# Designing a helical minibinder against CheW

The surface covered by this binder is mostly β-strand, with a short helical turn and a few loops, and it mixes hydrophobic side chains with polar and charged ones. It belongs to the chemotaxis protein CheW from Bacteroidota. The binder, an 81-residue helical protein, started with its first helix lying along the strands and its third touching one side of the site. All structures and binding effects described here were computed, not measured.

Target sequence: MENQKTVEINSYLIFKIGEEEFAAHASKVQRILELQPITTIPKAQKYMKGVINLMGKVLPVIDARSKMGLPEKEPDNNTCIIVLEIKKGLRVVETGIIVDSVQSVIEIQKQEIQDPPALGVEVNTDFIHGLVKQDDKFIMILDVDNVFSTEEVVKLKEVSEDEPIEEVEKVHED

Starting binder: NRRRLYRKGKRLIFKVLIYKIRRLMSMLDEIRDLREKLIETGDIKYAEKIIDKLKEIKSEFDFDLMAENLEEYIEFLKEEQ

In silico complex, binder last:
Amino acid sequence: MENQKTVEINSYLIFKIGEEEFAAHASKVQRILELQPITTIPKAQKYMKGVINLMGKVLPVIDARSKMGLPEKEPDNNTCIIVLEIKKGLRVVETGIIVDSVQSVIEIQKQEIQDPPALGVEVNTDFIHGLVKQDDKFIMILDVDNVFSTEEVVKLKEVSEDEPIEEVEKVHED
Amino acid sequence: NRRRLYRKGKRLIFKVLIYKIRRLMSMLDEIRDLREKLIETGDIKYAEKIIDKLKEIKSEFDFDLMAENLEEYIEFLKEEQ
Repeated sequence: MENQKTVEINSYLIFKIGEEEFAAHASKVQRILELQPITTIPKAQKYMKGVINLMGKVLPVIDARSKMGLPEKEPDNNTCIIVLEIKKGLRVVETGIIVDSVQSVIEIQKQEIQDPPALGVEVNTDFIHGLVKQDDKFIMILDVDNVFSTEEVVKLKEVSEDEPIEEVEKVHED
Repeated sequence: NRRRLYRKGKRLIFKVLIYKIRRLMSMLDEIRDLREKLIETGDIKYAEKIIDKLKEIKSEFDFDLMAENLEEYIEFLKEEQ
């Protein structure tokens, strides 16, 4: 068949929310942070945990369990924040996602990715890029730019552009 | 414990950084190939393709963030010695 000379390198960060494994393409991953105190925002959406000061910028932080409709869980020693870049239209925002654990970074070839199952017209699966089987488990590959609606991205951008907080000195290491 | 998560996070973000660097190198290789074709043929379509690729690089990579992540990884390596 035709010989495509380009070998695509597609690395994914694997993480857990509940019992399920998810993947985000490495190009979208900015930082992996330990959980730190989060400043709550009054009357924010339920999945909006609050904000943190990241390098002098206000970063909105989302509870992935709440976004997925799962019960909240008390953080443990594996809980962390993944900072993702989301591009939707002309908007570019960063947000932190609280996840139960980070697992690994692996390569996934495009031919290993299966289409998401059809769940009917009532289920929105735009945020699911596909599934990959690994070690008898499935990993759900997210379309990171579609995890949040346009309205949600606008809100994330508004929160990140609120008044800068420059008062608290950050601790660089444990 | 917290030190274990810290070390795991540093190793994982470094793997992410290595991916980004490999991706950048691949795009630069494509530009080199296009440059060779431009020189050989004189066809301006190759120059136009190089411009498009340069715009992709500018849009896709945050070089300041990449440098910051590498600086943090250097500090991590020093701690492990």

Each design applied its substitutions to the working design, the best one so far, and was compared with it.

1. With G9->I, V16->I and E60->L, the design came out ahead in the prediction. Glycine at binder position 9 had only grazed target I32, whereas isoleucine packed against both I32 and E34. Binder I16 kept valine's contacts with target A26 and V29 and also reached V105, while binder L60 merely brushed target K87. Fuller hydrophobic packing along the first helix probably helped, though no single substitution can take the credit. All three were carried into the working design.

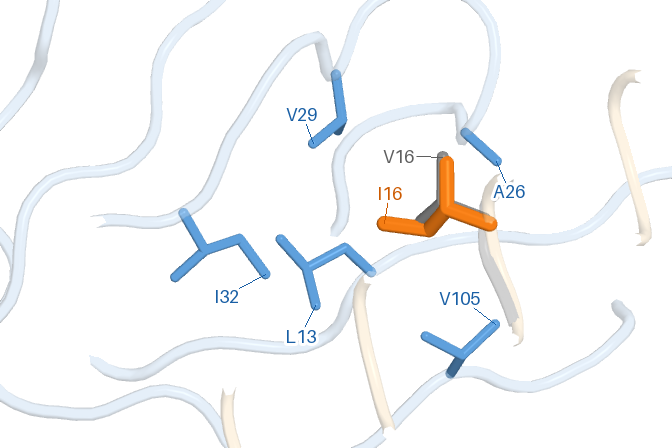
V16->I near target L13, A26, V29, I32 and V105, with the old side chain gray, the new one orange and target residues blue. Here and below, any dashes link polar atoms that lie close in one sampled model; the text follows the consensus of the predictions, so the two can differ.

2. R2->Y, L5->N and Y19->N were predicted to weaken binding greatly. No reliable bound arrangement emerged, so only the old contacts offer clues. Binder L5 had rested on target N78 and C80, and Y19 had spread across target I9, S11, H25, A26 and S27; R2 had contributed little. Small, polar asparagine was probably a poor replacement at both packing positions.

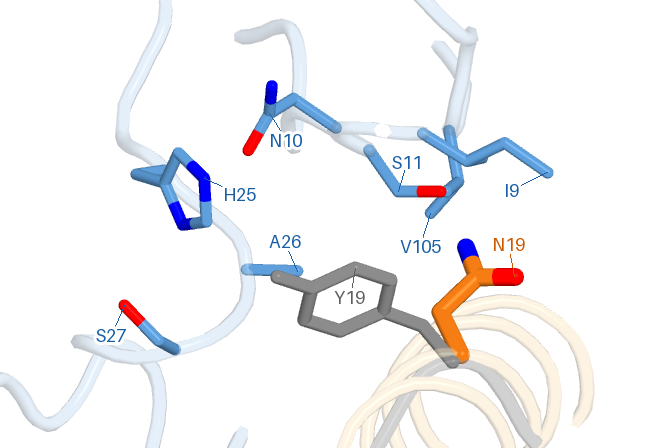
Y19->N, laid onto the earlier design's pose, with target I9, S11, H25, A26 and S27.

3. After L5->A, L60->F and L65->N, the modelled interaction got much weaker. Again the binder's placement was uncertain. Alanine may have been too short to reach target N78 and C80, and asparagine may have lost leucine's fit against target Q30 and R31. Binder position 60 had been only marginally involved.

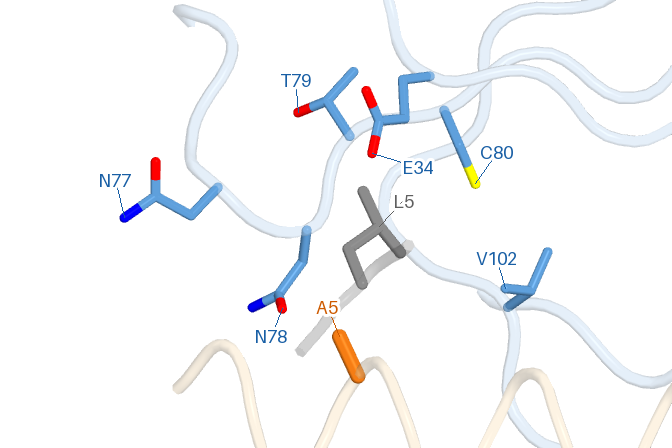
L5->A, laid onto the earlier design's pose, near target N78, C80 and V102.

4. The combination of N1->S, I13->Q and N69->Q was predicted to strengthen binding. Binder I13 had packed on target R31 and I32; glutamine instead hydrogen-bonded to the I32 backbone, a sensible use of an amide beside a strand. Binder Q69 kept asparagine's hydrogen bond to the target Q30 backbone. Position 1 gave up a faint contact with target N77, and binder L65 stopped packing on target R31. The new hydrogen bond is a plausible, unisolated cause of the gain. This became the working design.

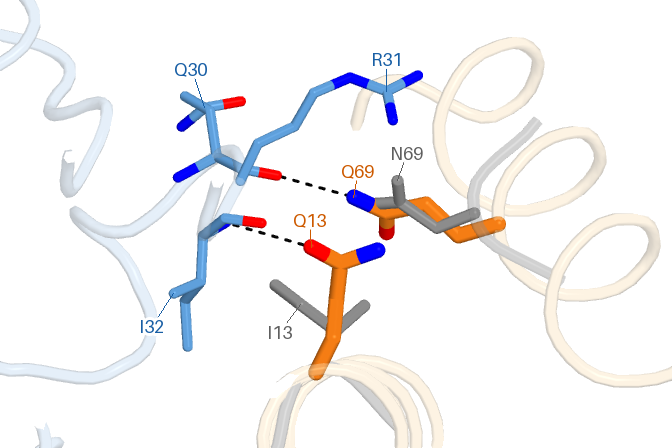
I13->Q and N69->Q beside target Q30, R31 and I32.

5. K20->N, K58->D and S59->E put the design far behind in the prediction. Binder K20 had hydrogen-bonded to the backbone of target V29, but the shorter asparagine only skimmed A26 and S27. Binder position 59 also lost its hydrogen bond to target K87, and position 58 made no lasting contact in either form. The two missing bonds may have outweighed new packing by binder Y6 and Q13.

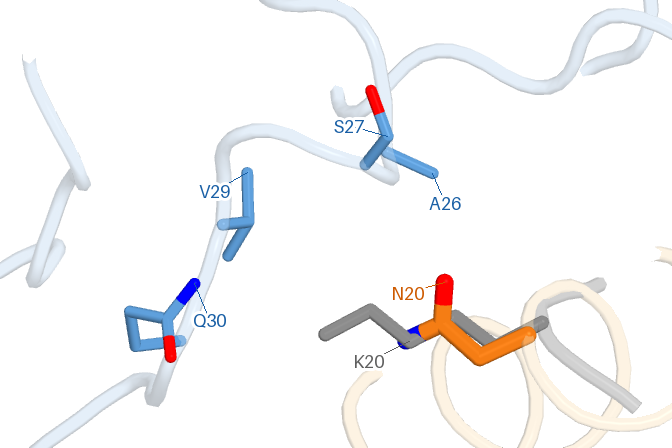
K20->N with target A26, S27, V29 and Q30.

6. The modelled interaction got much weaker with K20->N, I39->E and F63->P. The hydrogen bond to target V29 disappeared again. Binder positions 39 and 63 had no lasting target contact before or after, so any effect of theirs was probably indirect: a charge replacing a hydrophobic residue, or a proline in the third helix, could unsettle the binder's fold.

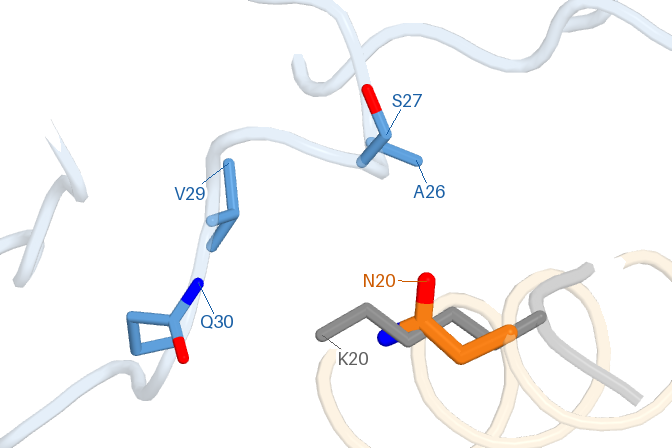
K20->N near target A26, S27 and V29.

7. A design carrying K20->N, S59->E and F61->P came out behind in the prediction. This time binder E59 packed on target K87 and formed a salt bridge with it, while P61 lightly touched target S27. Binder N20 still missed the V29 backbone, and the new charge pair apparently did not compensate for the other changes.

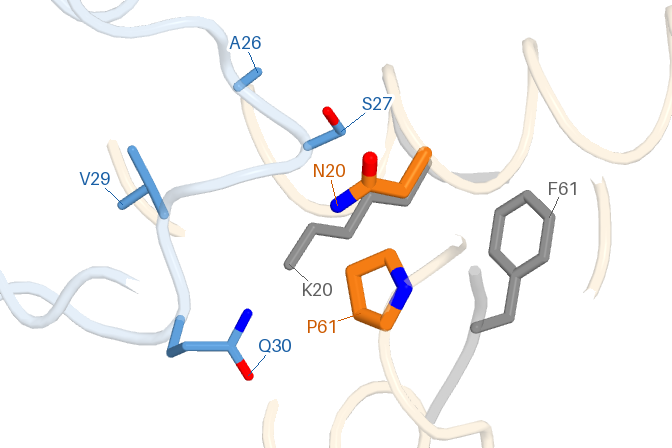
K20->N and F61->P near target A26, S27, V29 and Q30.

8. K20->N, D29->E and R32->E were predicted to weaken binding. Binder N20 held no persistent contact, E29 just reached target K5, and position 32 stayed off the target. Elsewhere, binder I16 lost its packing on target L13, and S59 its bond to target K87. With the other two substitutions at the margins, losing the lysine looked the likeliest cause.

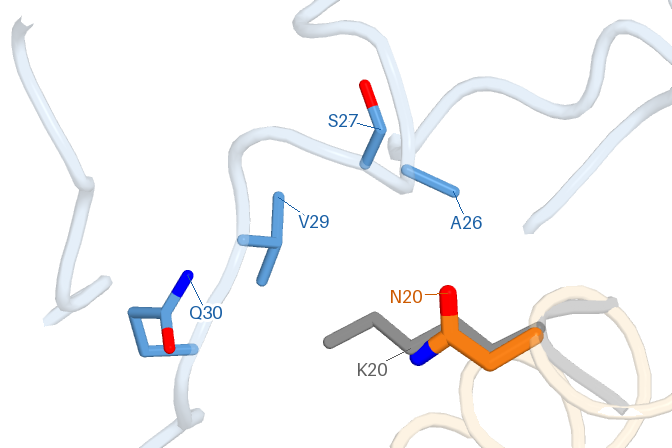
K20->N alongside target A26, S27, V29 and Q30.

9. With K8->R, K15->R and K20->I, the design fell far behind in the prediction. Binder R8 kept the hydrogen bond to the target V102 backbone, its packing shifting from Q103 to V102, and R15 added a bond to the target V105 backbone. Binder I20 packed on target S27, but its side chain could not donate a hydrogen bond to V29. The bond from binder S59 to target K87 also went. Together with the asparagine designs, this suggested that position 20 benefits from a long hydrogen-bond donor.

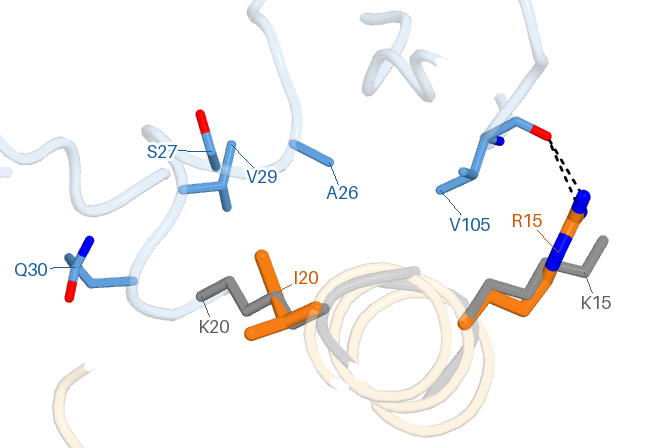
K20->I and K15->R with target A26, S27, V29 and V105.

10. Q13->E, K20->N and R32->K made the modelled interaction weaker. Binder E13 retained a bond to the target I32 backbone, packed on that residue and gained a salt bridge with target R31. Binder K32 made no lasting contact, although D33 paired with target K5. The bond from binder position 20 to target V29 was lost again, as was I16's packing on target L13, so glutamate's own merit remained unclear.

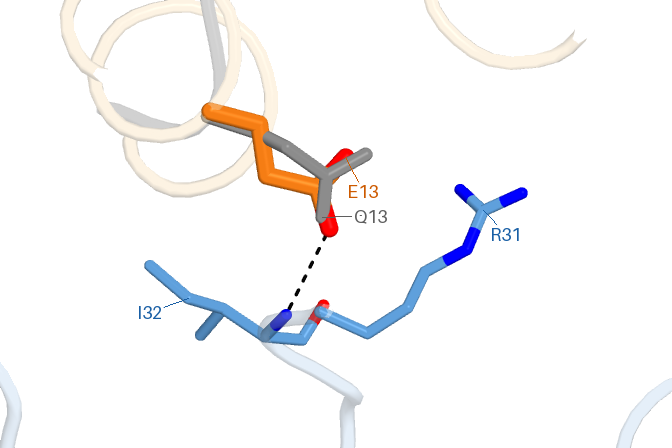
Q13->E beside target R31 and I32.

11. Predicted binding weakened with L5->V, Y19->L and S59->Q. Binder V5 still touched target N78 but no longer C80. Of the patch that binder Y19 had covered, leucine kept only target S11, and binder Q59 lost the hydrogen bond to target K87. Hydrophobicity alone seemed insufficient at positions 5 and 19, where reach and shape probably mattered too.

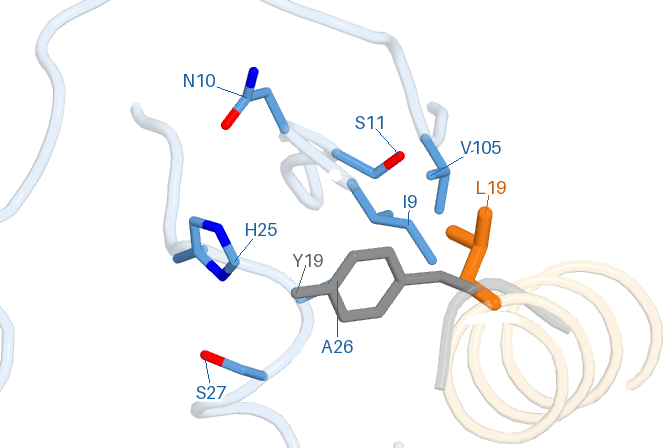
Y19->L with target I9, S11, H25, A26 and S27.

12. I16->T, Y19->L and R22->E left the design far behind in the prediction. The model found no dependable placement for it. Threonine would put a hydroxyl among target L13, A26, V29 and V105, and leucine would again remove the broad ring. Binder R22 had packed on target I9 and paired with E107, which glutamate would be expected to repel. Any of these could have contributed.

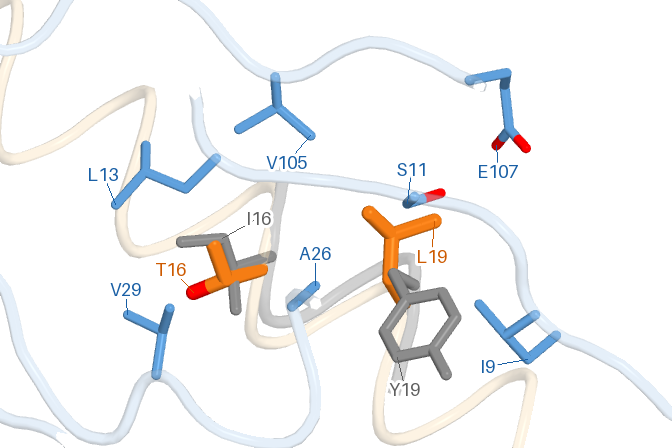
Y19->L and I16->T among target I9, S11, L13, A26, V29 and V105.

13. I9->G, I16->V and Q69->N, each a return to the starting residue, were predicted to weaken binding greatly. Binder I9 had packed on target I32, E34 and C80, while glycine only grazed I32. Binder V16 lost target L13 and V105, whereas N69 kept the bond to the target Q30 backbone. Binder D62 also came close to the like-charged target E94. The result reinforced the inference from design 1 that the two isoleucines filled useful space.

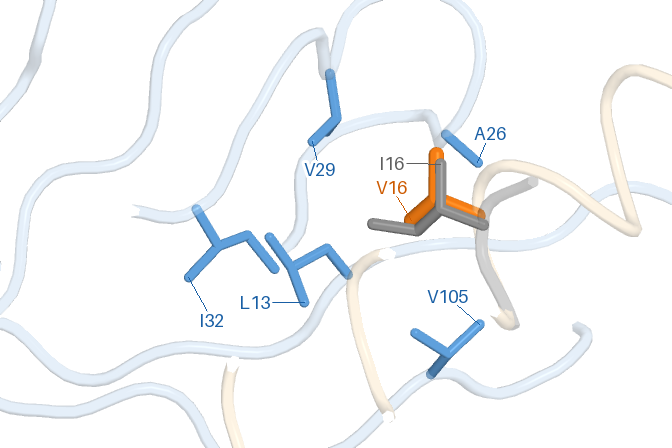
I16->V near target L13, A26, V29 and V105.

14. Y19->F, E30->R and E72->D left predicted binding about the same. Binder F19 covered the same target residues as tyrosine, suggesting that the ring mattered more than the hydroxyl. Binder position 30 lost a faint contact with target T6, and the shorter D72 lost the salt bridge to target R31. That bridge was either dispensable or offset by new packing from binder Q13 and L65. The working design was unchanged.

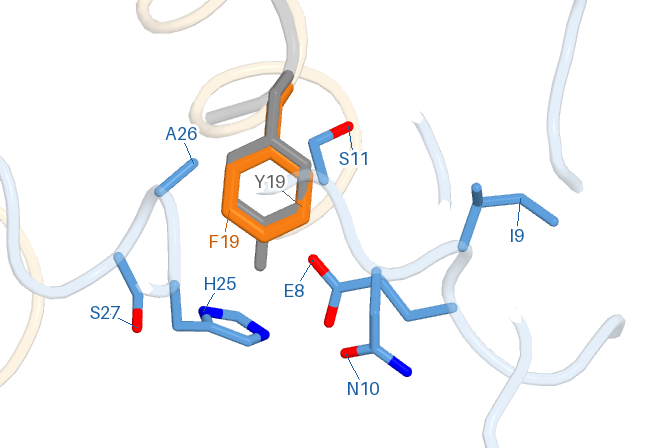
Y19->F against target I9, S11, H25, A26 and S27.

15. With L5->E, Y6->N and Q13->L, the modelled interaction got much weaker. Binder E5 kept target N78 but lost C80, and L13 traded the hydrogen bond to the target I32 backbone for packing on R31 and I32. Binder N6 gained a hydrogen bond to target E34. However, binder I9 lost its contact with target E34, I16 with target L13, and E72 with target R31, suggesting a disturbance beyond the substituted positions.

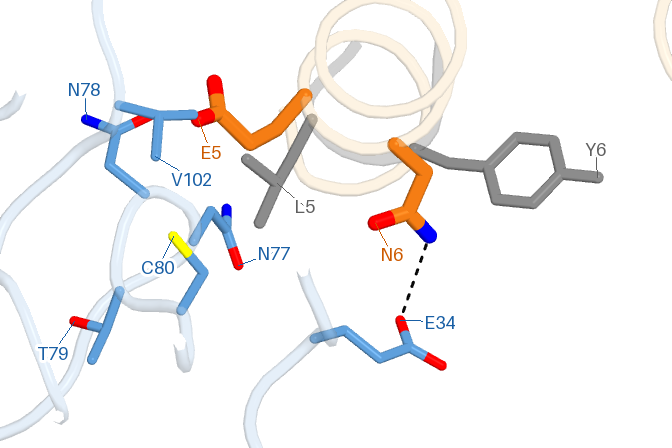
L5->E and Y6->N near target E34, N78 and C80.

The best design overall was design 4, carrying N1->S, G9->I, I13->Q, V16->I, E60->L and N69->Q. It came out far ahead of the starting binder in the prediction, with a confidently modelled interface.

Final binder: SRRRLYRKIKRLQFKILIYKIRRLMSMLDEIRDLREKLIETGDIKYAEKIIDKLKEIKSLFDFDLMAEQLEEYIEFLKEEQ

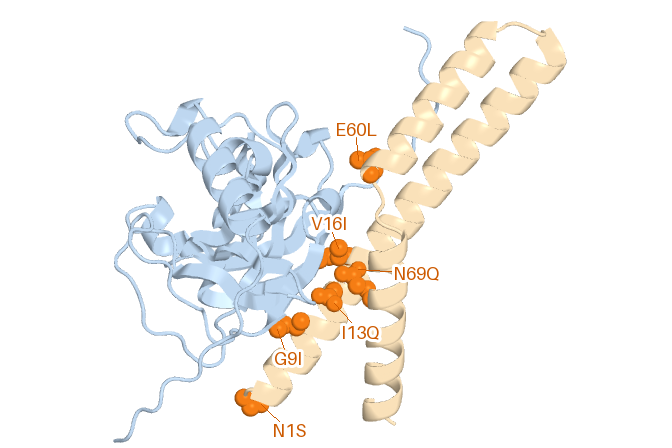
The final complex, with the target pale blue, the binder pale orange and side chains that differ from the start as orange spheres.

## What the predictions favor on CheW

Substitutions came in groups, so preferences at single positions are inferences. The predictions favor a first helix with well-filled hydrophobic contacts: leucine at binder position 5 against target N78 and C80, isoleucine at 9 against target I32, E34 and C80, and isoleucine at 16 against target L13, A26, V29 and V105. Position 19 suits an aromatic ring, tyrosine or phenylalanine, over target I9, S11 and H25 to S27.

They also favor long polar side chains that reach the target's backbone, notably binder K20 to target V29 and binder Q13 to target I32. Supporting contacts come from binder K8, L12 and K15 along target V102 to V105, binder R22 with target E107, and binder L65, E68 and Q69 around target Q30 and R31.

The changes to avoid are smaller or polar residues at binder positions 5, 9 and 16, and loss of the ring at 19 or the lysine at 20. Every design that made one of these changes came out behind in the prediction, even when it gained a salt bridge elsewhere.